The target is a DsrE family protein from Listeria.

Target sequence: MNILLHINDAERFPMLRSNIKNLTKAEFDGTITVVANGGAVKKYYEEDERKFLEAFAERVEFIACCNSLAANHLYAEDLPPMIEIVPNGILEVVERQAEGYGYIKV

Starting binder sequence: MTAEELAEKMLPEFKVKAKEAAKQGISYRRSRLATKAEVKRRFKPIAKSKYEFYALVQATMLKAMDILEKLRAEDARRRRSSRRR

Predicted starting complex, target first:
């Protein structure tokens, strides 16, 4: 099973962290993919979040929307290295849903 | 072979493959996904740490994404030039 966690708001990042931790505690053995749009992409650049991102880098596919980075005046070259970038996060969500991912709005 | 030399070799190959795939109706998103898999495969044995592996993959894929965006823009211009509506 493939789970897609879609986060648009930076203030929801604590819930995103909880969702990921609870999935691992439940021993979910499928894939976990995060797509960040809007202001949520800012959290990838915060030092406070760096330990969490590093700890889950192998378990979770963390994705940033390039258009959202540009809208927030963030440089893709400054992302932590485990963060993947896609051109358009909304299109990525749609394509993943068409591929059978279970969609969860964070 | 150094990581820089490998990237310099891979990127022109990806450009050619993506152009050929697009002629056959394969989307640039699908080409990006295939490229990511190949980049990971080629950098895995030469990366000295997990951090270096992620960094090499990310840097290479940023350059690959720039190539694909330029190809998409070129295709859009060609379609506008040849449209009959």

Nothing here has been tested at the bench: all structures and effects on binding are computed predictions.

Carrying p.Arg32Glu, the binder is predicted to bind far worse than the starting design, which serves as the first reference. Arg32, on binder helix 2, forms salt bridges with target Glu84 and Glu92 and rests against Val86. The variant has no reliable docked structure, probably because an acid now faces acids.

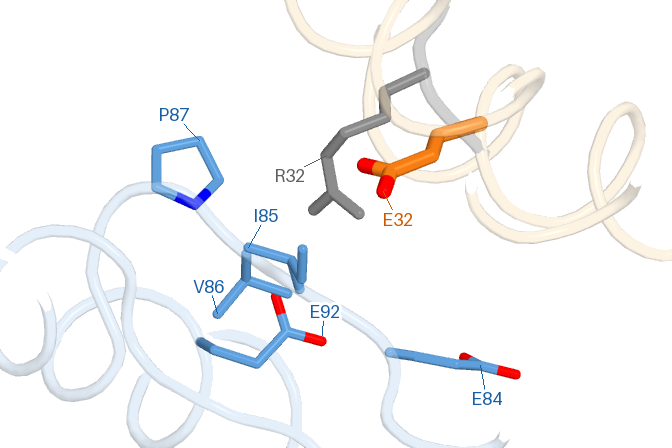
Close-up of p.Arg32Glu with target Glu84, Val86 and Glu92, showing the old side chain in gray, the new one in orange and target residues in blue. These views use one predicted model apiece and draw its polar contacts as dashes; the text goes by what most predictions agree on, which may be fewer bonds.

Adding p.Glu69Leu to the binder should make binding weaker. Glu69, on helix 3, has no stable contact, whereas leucine meets target Pro87, as binder Tyr28 now does too. These added contacts do not explain the loss.

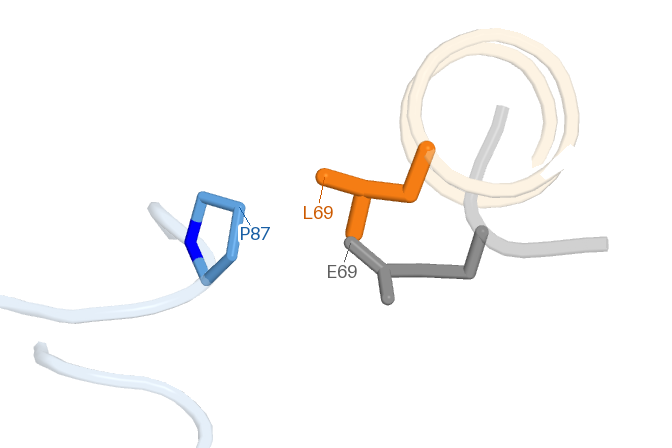
Position 69 in p.Glu69Leu, with target Pro87.

Entry for the p.Arg29Glu/p.Lys36Phe variant. Predicted verdict: severely impaired binder. On helix 2 of the reference, Arg29 pairs with target Glu92, Glu95 and Glu99, and Lys36 with Glu61 and Glu84. The model cannot place the variant with confidence. Stripping positive charge from opposite this acidic surface is a likely cause, though neither replacement is isolated.

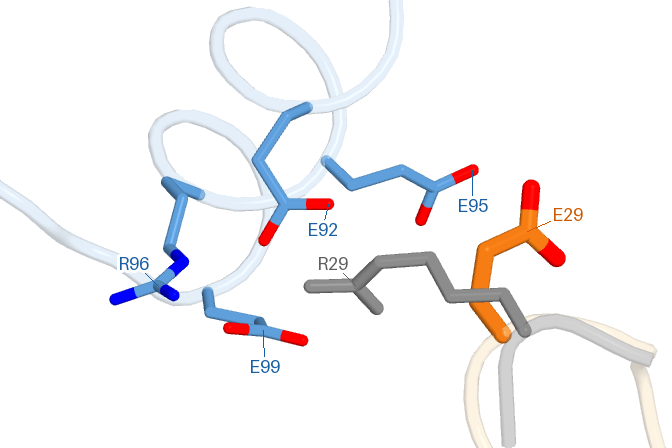
The p.Arg29Glu replacement, with the variant overlaid on the earlier design's pose, beside target Glu92, Glu95, Arg96 and Glu99.

With the reference as the baseline, p.Met65Tyr sharply lowers predicted affinity for the target. Met65, on helix 3, lies against target Cys66, Ile85, Val86 and Pro87. No dependable binding arrangement emerges with tyrosine, suggesting that this patch accommodates a flexible chain better than a bulky ring.

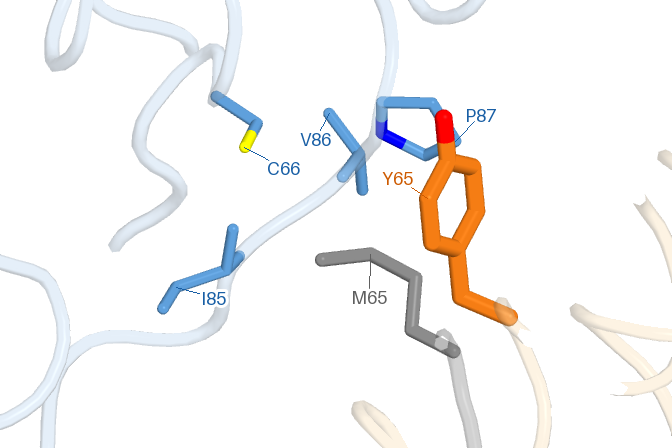
The p.Met65Tyr site with target Cys66, Ile85, Val86 and Pro87.

Once p.Tyr51Glu is made, the binder is expected to grip the target more loosely than the reference does. Tyr51, on helix 3, leans on target Pro81, while glutamate finds no lasting partner. Binder Glu69 picks up Pro87, but this apparently cannot make up for the lost contact between aromatic ring and proline.

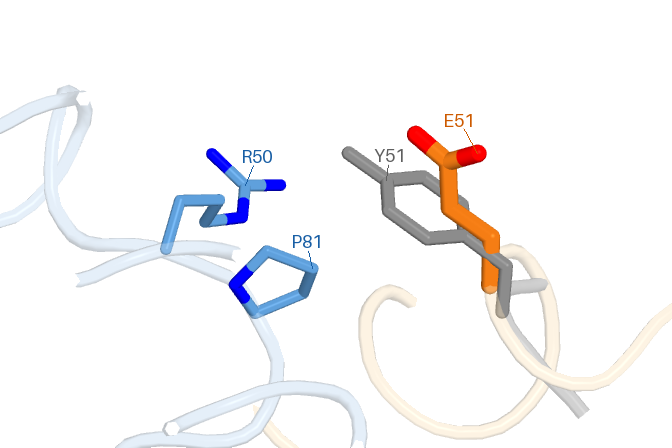
Position 51 in p.Tyr51Glu, with target Arg50 and Pro81.

Predicted binding by the p.Arg29Tyr/p.Tyr51Arg variant trails that of the reference. Tyr29 keeps the packing against target Glu95 but gives up arginine's salt bridges. Arg51 trades target Pro81 for a salt bridge with target Glu54. Either could be responsible, although losing the Pro81 contact echoes the previous variant.

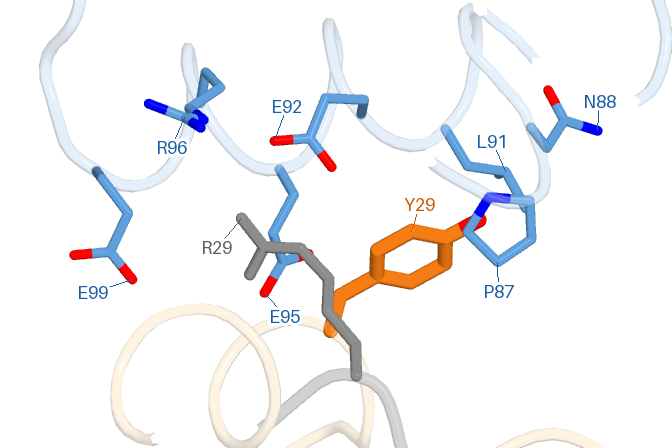
The p.Arg29Tyr replacement among target residues including Glu92, Glu95, Arg96 and Glu99.

Carrying p.Leu33Glu, the binder is predicted to bind better than the reference. Leu33, on helix 2, has no consistent contact. Glutamate forms a salt bridge with target Arg96, which plausibly outweighs its proximity to target Glu61, Glu84 and Glu92. Binder Arg29 now packs against Glu92 and Arg96 but loses its bridge to Glu95. Binder Arg30 settles against Glu99, and Lys50 stops packing against Glu58. This variant becomes the reference.

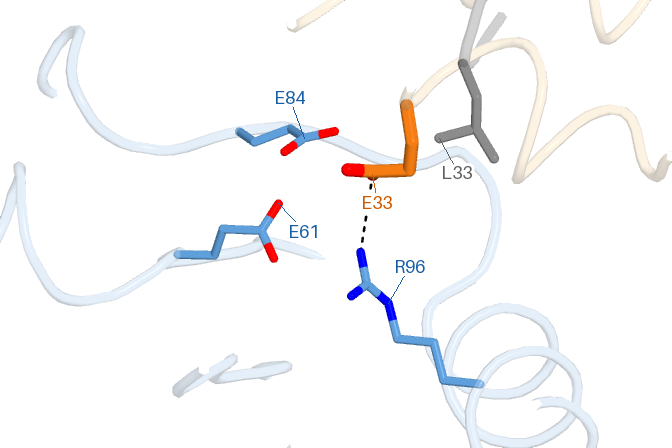
The p.Leu33Glu site with target Glu61, Glu84 and Arg96.

Adding p.Met65Phe should weaken binding. Methionine spans target Ile85, Val86 and Pro87, but phenylalanine reaches only Pro87. The ring seems a poor fit even without tyrosine's hydroxyl.

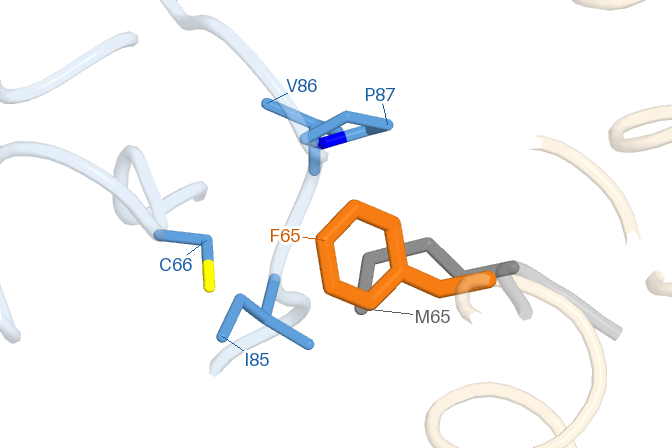
Position 65 in p.Met65Phe, with target Cys66, Ile85, Val86 and Pro87.

Entry for the p.Lys36Ile/p.Glu69Ala variant. Computed verdict: greatly impaired binder. Isoleucine only grazes target Glu84, where lysine bridges both Glu61 and Glu84, and alanine loses the contact Glu69 makes with Pro87 in this reference. Binder Arg29 shifts its packing from Glu92 to Glu99, and Arg30 no longer packs there. The missing salt bridges are the likelier cause, but the two effects cannot be separated.

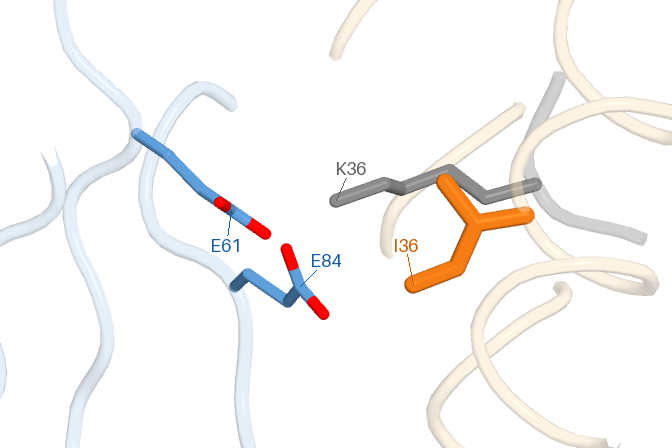
The p.Lys36Ile replacement with target Glu61 and Glu84.

Taking the reference as the baseline, p.Arg29Tyr/p.Gln58Arg raises predicted affinity. Gln58, on helix 3, hydrogen-bonds to the backbone of target Pro80 and Ile83 and touches Pro81. Arginine keeps these contacts, adds backbone bonds to Ala76 and Leu79, and packs against Leu79 and Ile85. Its long chain and hydrogen-bond donors appear well suited to the carbonyls around this loop.

Tyr29 gives up salt bridges to target Glu92 and Glu99, but lies along Glu95, Arg96 and Glu99, hydrogen-bonds to Tyr101 and removes a positive charge from beside Arg96. Binder Glu33 is no longer close to Glu84, while Met65 loses Ile85 and Val86. Both replacements enter the reference, with their individual shares unknown.

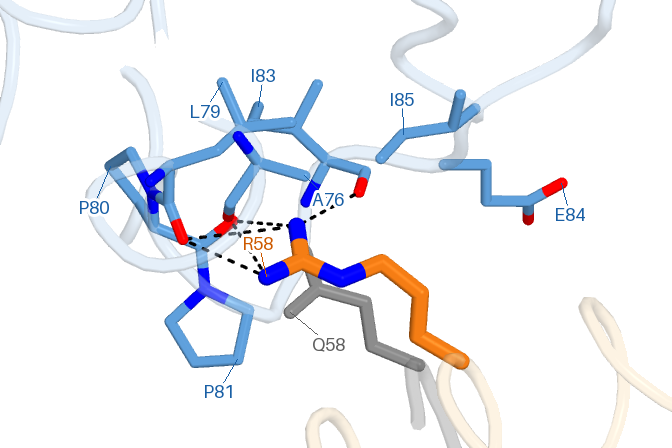
The p.Gln58Arg replacement with target Ala76, Leu79, Pro80, Pro81, Ile83 and Ile85.

Once p.Arg58Gln/p.Glu69Met is made, the binder should hold the target more loosely than the reference does. Restoring glutamine forfeits the contacts with target Ala76, Leu79 and Ile85. Met69 packs against Pro87, which Glu69 now only brushes. The result fits a role for Arg58, but methionine may share the blame, since leucine alone at position 69 is also unfavorable.

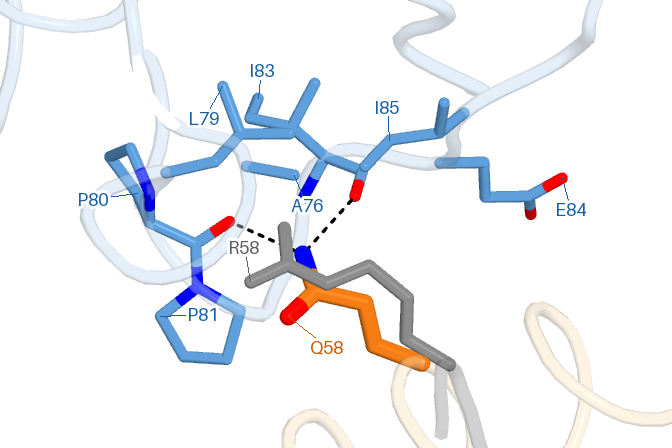
Position 58 in p.Arg58Gln, with target Ala76, Leu79 to Pro81 and Ile83 to Ile85.

Modelled binding by the p.Arg30Met/p.Arg58Met variant falls far behind that of the reference. Arg30, on helix 2, packs and pairs with target Glu99, while Arg58 bonds to the target backbone. Methionine offers neither the charge nor the donors, which may be why this double variant cannot be docked convincingly.

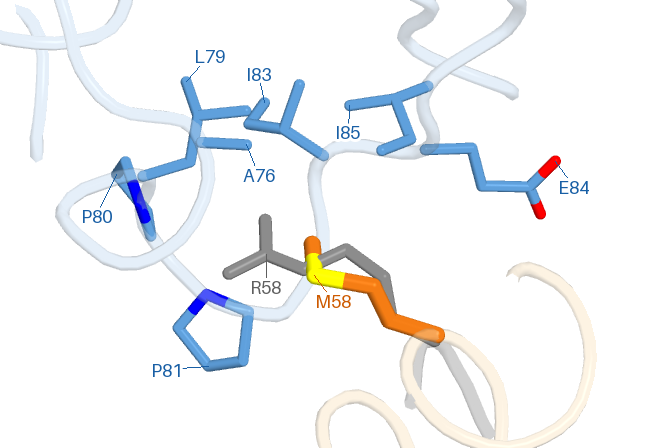
The p.Arg58Met replacement with target Ala76, Leu79 to Pro81 and Ile83 to Ile85.

Carrying p.Ala22Lys/p.Ser81Arg, the binder is expected to bind better than the reference. Neither position, on helices 1 and 3 respectively, makes steady contact before or after, although binder Met65 regains target Val86. Added positive charge might favor the acidic target surface, but the contacts offer little explanation. Both replacements are carried into the new reference.

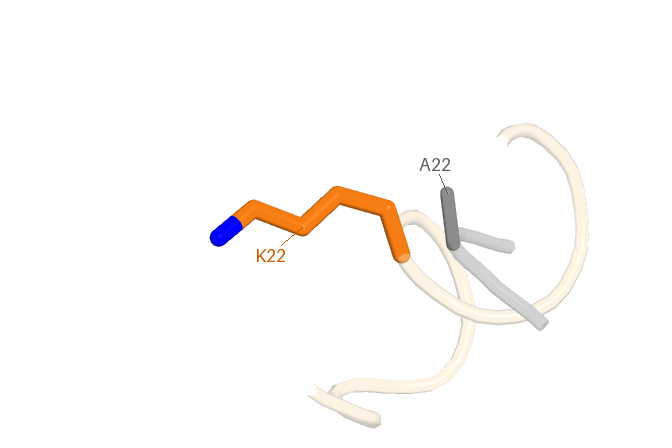
The p.Ala22Lys site, with no target residue near enough to draw.

Adding p.Arg30Asn should make binding weaker. The short, neutral asparagine scarcely reaches target Glu99, so both packing and salt bridge disappear. Binder Tyr29 also loses Glu95, and Met65 loses Val86. Position 30 seems to need arginine's reach and charge.

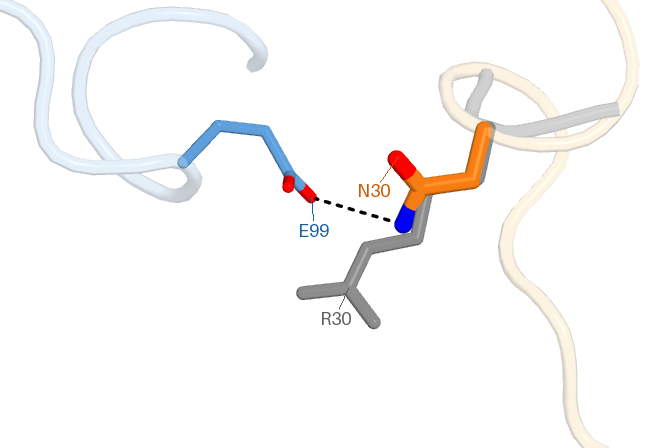
Position 30 in p.Arg30Asn, with target Glu99.

Entry for the p.Tyr51Phe/p.Met65Leu variant. Predicted verdict: roughly equivalent binder. Phe51 rests against target Pro81 as tyrosine does, suggesting that the hydroxyl is dispensable. Leu65 touches Pro87 in place of Val86. Both conservative changes appear tolerated, unless their effects cancel, and neither is kept.

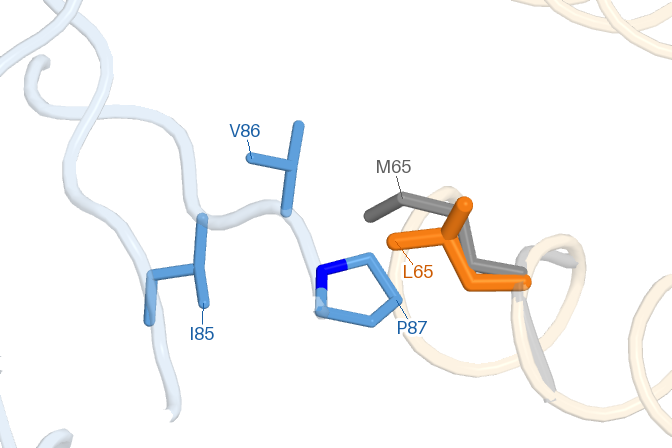
The p.Met65Leu replacement with target Ile85, Val86 and Pro87.

With the reference as the baseline, p.Glu74Arg leaves predicted affinity about the same. Neither side chain at this helix 3 position engages the target, and extra positive charge evidently does not help everywhere. The reference stands.

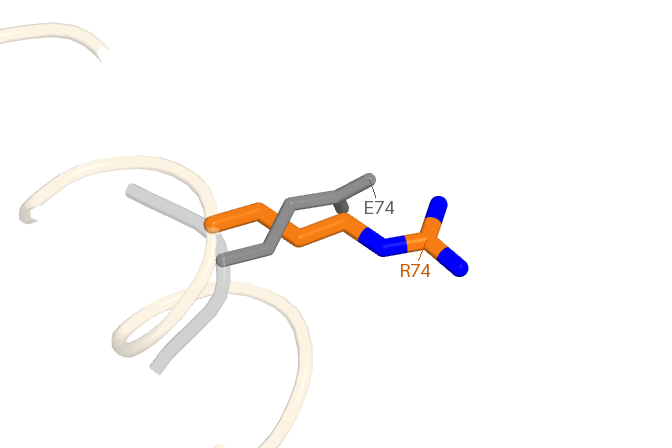
The p.Glu74Arg site, with no target residue within drawing range.

The best design overall carries p.Ala22Lys/p.Arg29Tyr/p.Leu33Glu/p.Gln58Arg/p.Ser81Arg. It has a confidently modelled interface and is predicted to bind far better than the starting design.

Final binder sequence: MTAEELAEKMLPEFKVKAKEAKKQGISYYRSREATKAEVKRRFKPIAKSKYEFYALVRATMLKAMDILEKLRAEDARRRRRSRRR

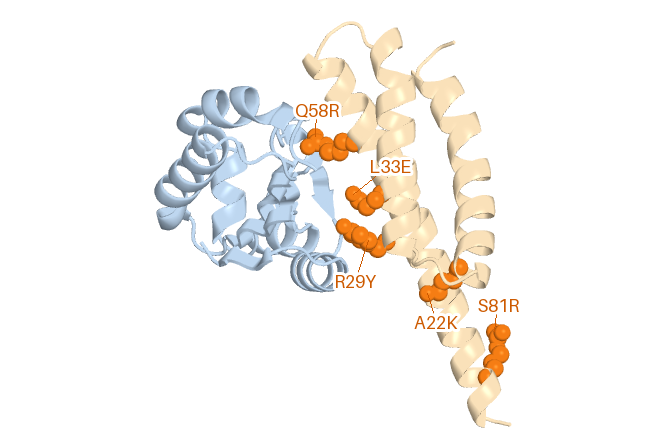
The whole final complex, with the target in pale blue, the binder in pale orange and side chains that differ from the start as orange spheres.

On binder helix 2, the predictions favor long, positive side chains facing the target's glutamates: Arg30 for Glu99, Arg32 for Glu92, and Lys36 for Glu61 and Glu84. Among them, Glu33 answers target Arg96. Tyr29, which improves the design only when introduced alongside Arg58, covers Glu95, Arg96 and Glu99.

On helix 3, they favor an aromatic ring at position 51 against target Pro81, arginine at 58 to bond with the backbone of Ala76, Leu79, Pro80 and Ile83, and methionine or perhaps leucine at 65, near Val86 and Pro87. Binder Lys50, Tyr54 and Leu62, never varied, complete the interface at target Glu58, Ala57/Pro81/Met82 and Ile85 respectively. The predictions argue against removing the positive charge at binder positions 30, 32 or 36, giving up the ring at 51, placing a ring at 65, or making 69 hydrophobic merely to gain contact.